The binder covers a patch of the Roseobacteraceae RNA 2',3'-cyclic phosphodiesterase where two helices run alongside neighboring loops. Small alanine and glycine residues leave a shallow, largely nonpolar floor, and several arginines stand around its rim. The binder is a helical miniprotein of 65 residues. All structures and binding effects described here come from computation, and none has been measured in a laboratory.

Target sequence: MRLFVALPLPEEARDALSDLQTGLRVGRQVGADQFHVTLAFFAEVAPQQLADLDAALEEIRAWPFDVAFSGVDIFGGSKPRLVAAMVRPSPELETLHRAVQGAARLAGLRPERQKFKPHVTLARFGARPPAGLADEVQRYLSDTARAEIPGFVAQGITLTRSTLGGGAPVYDDLAVYPFRPLPDGWADL

Starting binder sequence: MDEEAKEFIKEYKEIMEEGGEKSDYSDEELLDIYDYLKLINPDAVKKYIKKLKKSIKELIEKNKQ

Predicted complex (target, then binder):
Amino acid sequence: MRLFVALPLPEEARDALSDLQTGLRVGRQVGADQFHVTLAFFAEVAPQQLADLDAALEEIRAWPFDVAFSGVDIFGGSKPRLVAAMVRPSPELETLHRAVQGAARLAGLRPERQKFKPHVTLARFGARPPAGLADEVQRYLSDTARAEIPGFVAQGITLTRSTLGGGAPVYDDLAVYPFRPLPDGWADL
Amino acid sequence: MDEEAKEFIKEYKEIMEEGGEKSDYSDEELLDIYDYLKLINPDAVKKYIKKLKKSIKELIEKNKQ
């Protein structure tokens, strides 16, 4: 079973990123209902590991925190692989990412160590891009360089199954793990 | 890495060594586990260590039989 743990986006953030996508003329656009910030990905998870991962994630007691976007950028350099809205690093997000990694390890999963670059993928490109794709991507990055992308409050995480086949992946949320509310008063300092 | 995290990693390794077992985790993996335990409740680190000690003690007693 192919799984990932992610921050879901609220409707307002999905709408803002969907509007941002309309300027991109190349690639396969990610549907707004599929936008997320990946915290961990697992290519193959056995039933007992899934049960243990679910139990571990359910015990996380994190607080809601602000997610800010730093702009639109690409992965893949001169051969773009995807276009994303990049998420600004924060202590809360980095701590949550490490905790999700720890939960996975206790469930007997061995996620690969990679530098955490939080982002929301907007579009993906195939292995054989059409002529002019890199130029169109650079035009899009230039056009969106001053875009102000509204942030959101992360209020929980999801455990999501990804099913491959046909065209775009199909996502099914297997579980949702809400954060507890912020304390009254000065919690946002 | 904070001092509590360093102490957790050290204590984990001492318990595993006492049982004649190799550590299941690298230091970085143990830090991930520590960060998870800190997010689930105030006593989770101590409870994990206590459970690990119990498991190793049971393994030692089983091997004597």

Most of the starting contacts come from the binder's second helix. Its Ile33, Tyr36, Leu39 and Ile40 lie over the floor and its edges, while its Glu28, Glu29, Asp32 and Asp35 pair with target arginines. Each design below makes one substitution in the reference, the best design so far, which at first is the starting binder.

The first design is L31Y. Leu31, on the binder's second helix, rests against the target's Arg98. Modeling suggests that the binder keeps about the same affinity after this substitution. The tyrosine also lies against Arg98 and finds no new partner. An aromatic ring can sit well beside an arginine, but here it offers no evident advantage over leucine, and the reference stays as it is.

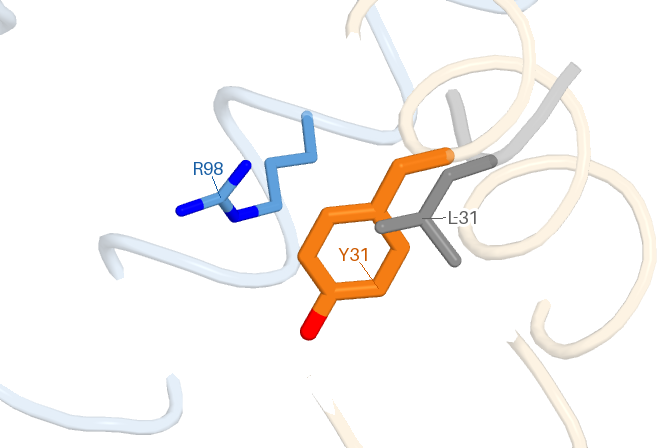
L31Y beside target Arg98, with the old side chain in gray, the new one in orange and target residues in blue. The close-ups each come from a single predicted structure, whose polar contacts are dashed; some don't hold up in repeat predictions, and the text doesn't count them.

Y36W enlarges an aromatic residue on the same helix. Binder Tyr36 spreads across the target's Ala56, Ile60, Ala99, Gly102, Ala103 and Leu106, and it hydrogen bonds to the backbone of Ala56. The calculation flags a possible loss of affinity. The variant cannot be placed on the target with confidence, so its contacts are unknown. Tryptophan is broader than tyrosine and lacks its hydroxyl, and either difference could spoil the fit. Tyr36 stays.

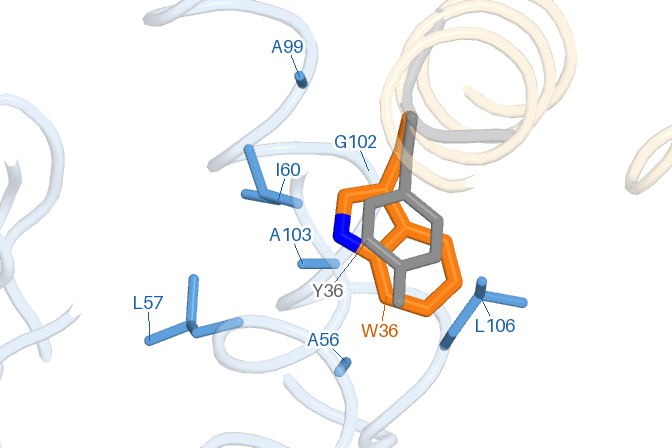
Y36W, laid onto the reference pose, among target residues including Ala56, Ile60, Ala99, Gly102 and Leu106.

I33L exchanges one isomer for another. Binder Ile33, a helical turn before Tyr36, touches Arg105 and Leu106 on a target helix. Next to the reference, the variant is predicted to bind worse. Again the model gives no dependable arrangement of the complex. Leucine has the same volume as isoleucine but branches one carbon farther from the backbone, so the result suggests that shape matters here as well as hydrophobicity. The reference keeps Ile33.

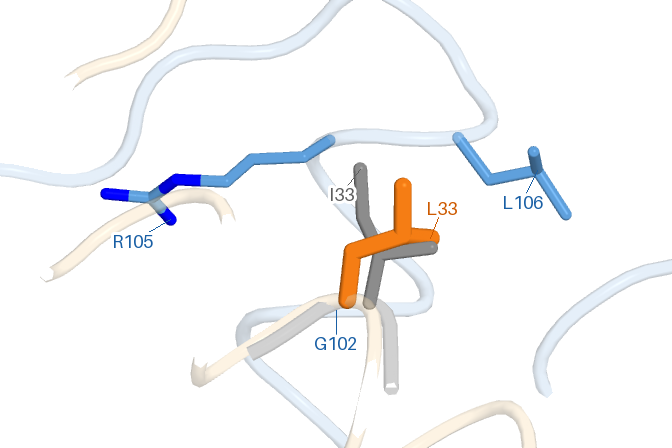
I33L near target Gly102, Arg105 and Leu106.

I40V removes a single carbon at the end of the second helix, where binder Ile40 lies against the target's Glu59. Modeling suggests that the binder gains a great deal of affinity. Val40 still touches Glu59, so the contacts alone do not explain the size of the change. One possibility is that the shorter side chain lets the end of the helix settle more comfortably against the target. The I40V design becomes the reference.

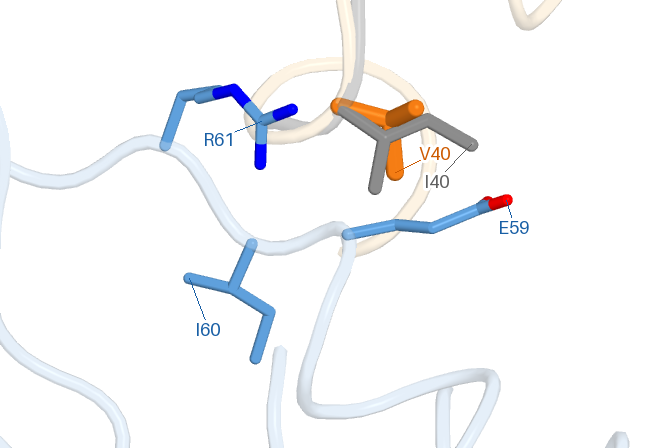
I40V beside target Glu59, Ile60 and Arg61.

Y36F deletes the hydroxyl of binder Tyr36, whose ring covers the nonpolar floor and whose hydrogen bond reaches the backbone of target Ala56. The prediction flags a possible large loss of affinity. Phenylalanine touches the same target residues as tyrosine, but the hydrogen bond is gone. This comparison is more informative than the tryptophan one because the ring is unchanged. The hydroxyl probably anchors the ring and satisfies a backbone group that would otherwise be covered without a partner. Tyrosine is retained.

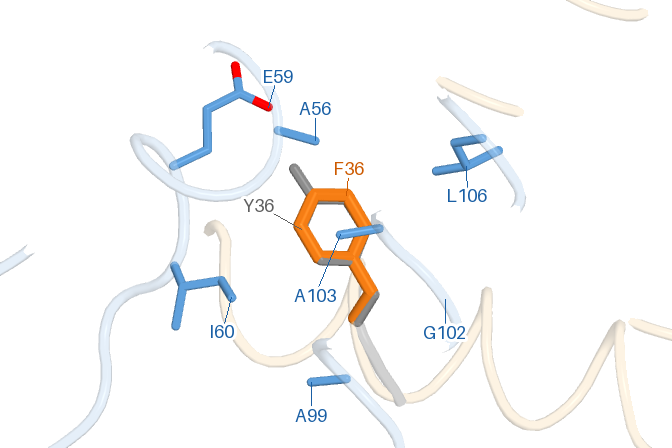
Y36F among target residues including Ala56, Ile60, Ala99, Gly102, Ala103 and Leu106.

D35I replaces a charged side chain with a nonpolar one. Asp35, in the binder's second helix, lies against target Arg98 and forms a salt bridge with it. Compared with the reference, the variant is expected to bind better. Ile35 keeps contact with Arg98 and also reaches the target's Thr95 and Ala99. Elsewhere, binder Glu28 picks up a salt bridge to Arg98, while binder Glu29 loses one to Arg110. The likely benefit is that isoleucine covers more of the target helix while another carboxylate takes over the charge pairing. D35I is carried forward, making the reference I40V+D35I.

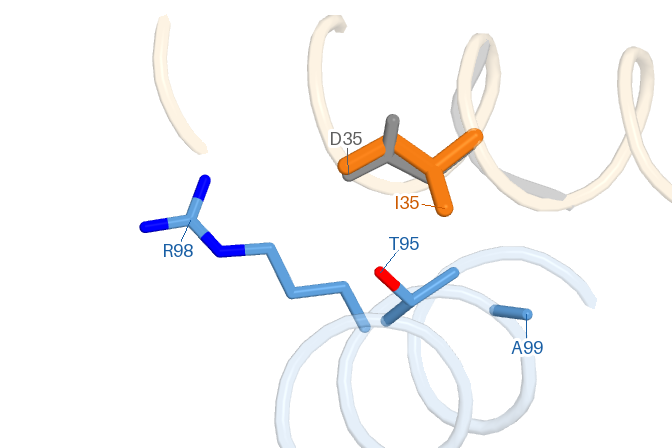
D35I against target Thr95, Arg98 and Ala99.

E29F also removes a negative charge. Binder Glu29, near the start of the second helix, runs alongside target Arg105 and is salt bridged to it. The model suggests a large fall in affinity. Phe29 still touches Arg105 but cannot pair with its charge, and binder Asp32 forms a salt bridge to that arginine instead. Unlike Ile35, the new side chain gains no additional partners, which may be why the replacement bridge does not make up the loss. Glu29 remains.

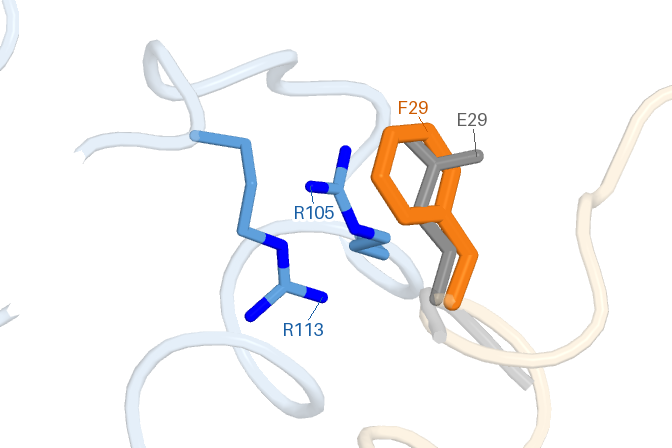
E29F near target Arg105 and Arg113.

V40I restores the starting residue at binder position 40, where valine touches target Glu59, this time with Ile35 present. The calculation points to a possible drop in affinity. Isoleucine contacts Glu59 as before, so the contacts again offer no explanation. The direction agrees with the earlier comparison, however: valine is favored whether position 35 holds aspartate or isoleucine. Val40 stays in the reference.

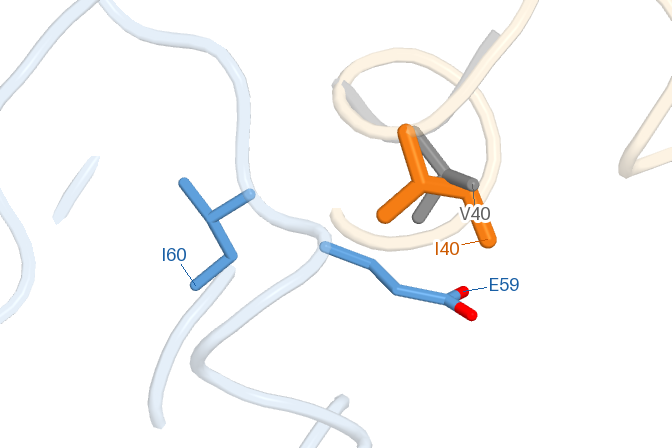
V40I beside target Glu59 and Ile60.

D32W puts a large aromatic group in the middle of the second helix. In the reference, binder Asp32 sits against the target's Arg98 and Gln101. Next to that design, the variant is predicted to bind far worse. No reliable pose emerges, so any explanation is tentative. Tryptophan may be too bulky for the space between the binder and target helices, and it also removes a negative charge from a strongly positive neighborhood. Asp32 is kept.

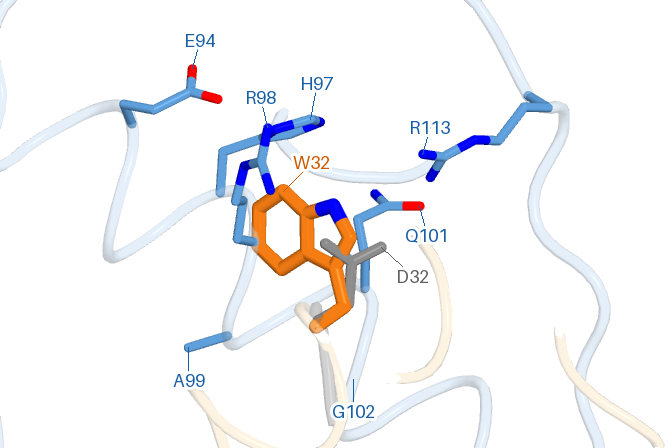
D32W, laid onto the reference pose, near target residues including Arg98, Gln101, Gly102 and Arg113.

L39F enlarges a nonpolar residue near the end of the second helix. Binder Leu39 nestles among the target's Ile60, Thr95 and Ala99, and its backbone hydrogen bonds to the backbone of Arg61. Modeling suggests that the binder loses much of its affinity. Phe39 preserves all of these contacts and adds the target's Ala62 and Leu96. Touching more residues is not the same as fitting better, and the rigid ring may crowd a site that leucine already fills. The substitution is not carried forward.

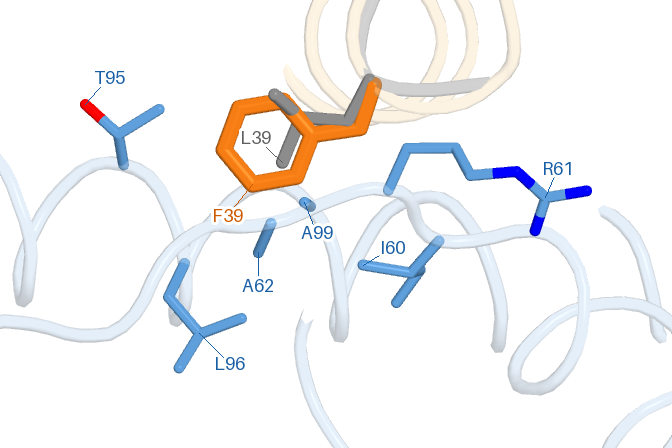
L39F among target Ile60, Arg61, Ala62, Thr95, Leu96 and Ala99.

E29L places an aliphatic side chain where binder Glu29 touches target Arg105 and pairs with its charge. The prediction flags a possible steep loss of affinity. Leu29 stays against the arginine, but the salt bridge disappears. Leucine is much closer to glutamate in size than phenylalanine is, and it favors helices, yet both replacements fare badly. The missing carboxylate is the simplest explanation for the two results, and the reference keeps Glu29.

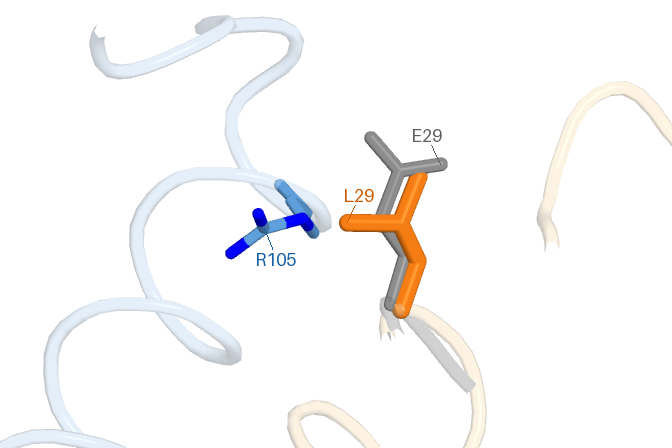
E29L beside target Arg105.

L31Y now returns in a binder that carries I40V+D35I. Binder Leu31 still rests against target Arg98. Relative to this reference, the variant is predicted to bind better. Tyr31 touches only Arg98, just as in the first design, so the contacts do not reveal why the outcome differs. Ile35 lies one helical turn away and touches the same arginine, and it may help present that side chain to the ring, although no design separates its influence from that of Val40. A substitution that is neutral in one background can thus be useful in another. The reference becomes I40V+D35I+L31Y.

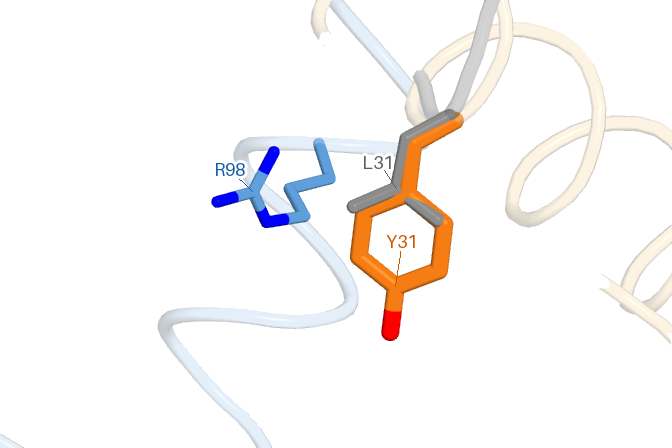
L31Y beside target Arg98.

N41V alters the loop that follows the binder's second helix, where Asn41 only grazes the target's Trp186. Modeling suggests a large loss of affinity. Val41 makes no consistent contact with the target, but losing so faint a touch hardly accounts for the result. The cause may lie within the binder: asparagine often suits the backbone geometry at the end of a helix, whereas valine, branched next to the backbone, is more restricted. Asn41 stays.

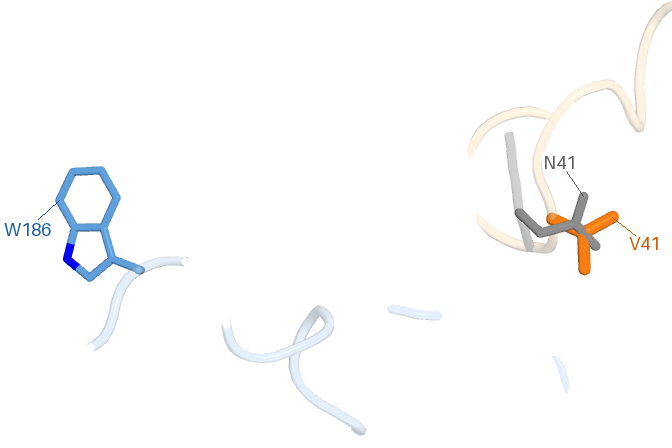
N41V near target Trp186.

L39E introduces a charge at binder Leu39, which in the current reference touches the target's Ile60, Thr95, Ala99 and Leu189 and shares a backbone hydrogen bond with Arg61. The calculation warns of a possible large drop in affinity. Glu39 keeps the hydrogen bond and the contacts with Thr95 and Ala99, but it loses Ile60 and Leu189 and forms no salt bridge. A carboxylate is probably costly in these mostly nonpolar surroundings. Together with L39F, this suggests that the site selects for both size and hydrophobicity, and Leu39 is retained.

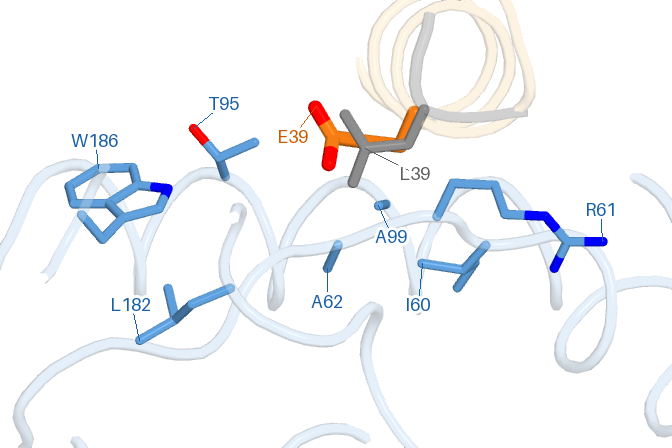
L39E among target residues including Ile60, Arg61, Thr95 and Ala99.

K38R exchanges one positive side chain for another on the second helix. Binder Lys38 brushes Trp186 and Leu189, near the target's C terminus. The variant and the reference are expected to bind about equally well. Arg38 lies against Leu189 and makes a hydrogen bond with Trp186 that involves the backbone, while binder Tyr25 loses its contact with target Arg105. These changes may offset one another, or contacts at this edge may contribute little. The reference keeps Lys38.

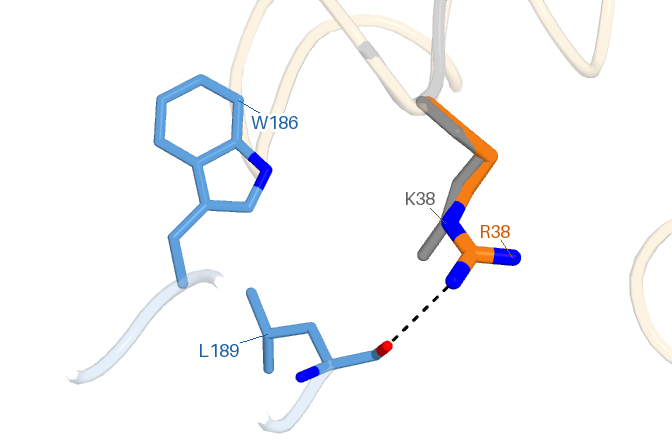
K38R near target Trp186 and Leu189.

D43E lengthens an acidic side chain on the binder's third helix, where Asp43 has no persistent contact with the target. Modeling suggests that affinity is essentially unchanged. Glu43 likewise makes no lasting contact. Keeping the same charge at a position outside the interface would be expected to matter little, and the reference is unchanged.

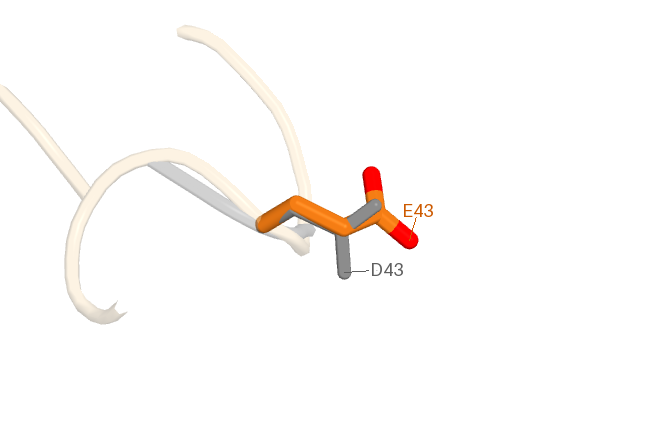
D43E, with no target residue close enough to be drawn.

I35P places proline within the second helix, where binder Ile35 covers the target's Thr95, Arg98 and Ala99. The prediction flags a possible severe loss of affinity. The model cannot settle on a trustworthy pose. Proline lacks the backbone amide hydrogen that a helix needs, so it probably distorts the segment that carries most of the interface, besides giving up the isoleucine's contacts. Ile35 is kept.

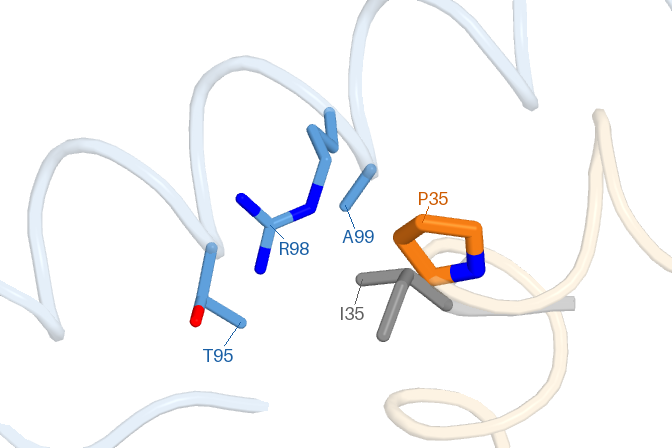
I35P beside target Thr95, Arg98 and Ala99.

The best design overall is L31Y+D35I+I40V. It is predicted to bind far better than the starting binder, and its interface is modeled with confidence.

Final binder sequence: MDEEAKEFIKEYKEIMEEGGEKSDYSDEELYDIYIYLKLVNPDAVKKYIKKLKKSIKELIEKNKQ

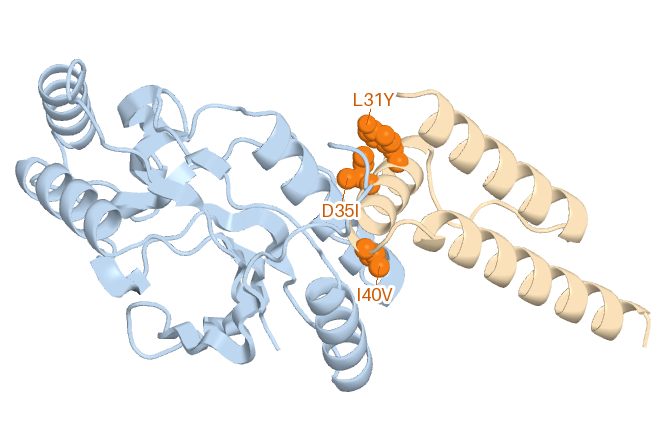
The whole final complex, with the target in pale blue, the binder in pale orange and the side chains that differ from the start as orange spheres.

The predictions favor a binder that lays an unbroken helix across this target's shallow floor. At the center, binder position 36 calls for tyrosine, with its ring over the floor and its hydroxyl reaching the backbone of target Ala56. The nonpolar residues around it need particular shapes: Ile33 against the target's Arg105 and Leu106, Ile35 against Thr95, Arg98 and Ala99, Leu39 beside Ile60, and the compact Val40 against Glu59.

At the rim, the predictions favor carboxylates facing the arginines. In the final model, binder Glu29 pairs with the target's Arg105 and Arg110, and binder Glu28 and Asp32 pair with Arg98. Tyr31 also lies against Arg98 and helps once Ile35 and Val40 are present. Asn41 is best kept, while positions 38 and 43 tolerate the conservative changes tried. The models argue against extra bulk at positions 32, 36, 39 and 40, leucine at 33, loss of the hydroxyl at 36 or the charge at 29, a carboxylate at 39, and proline within the binding helix.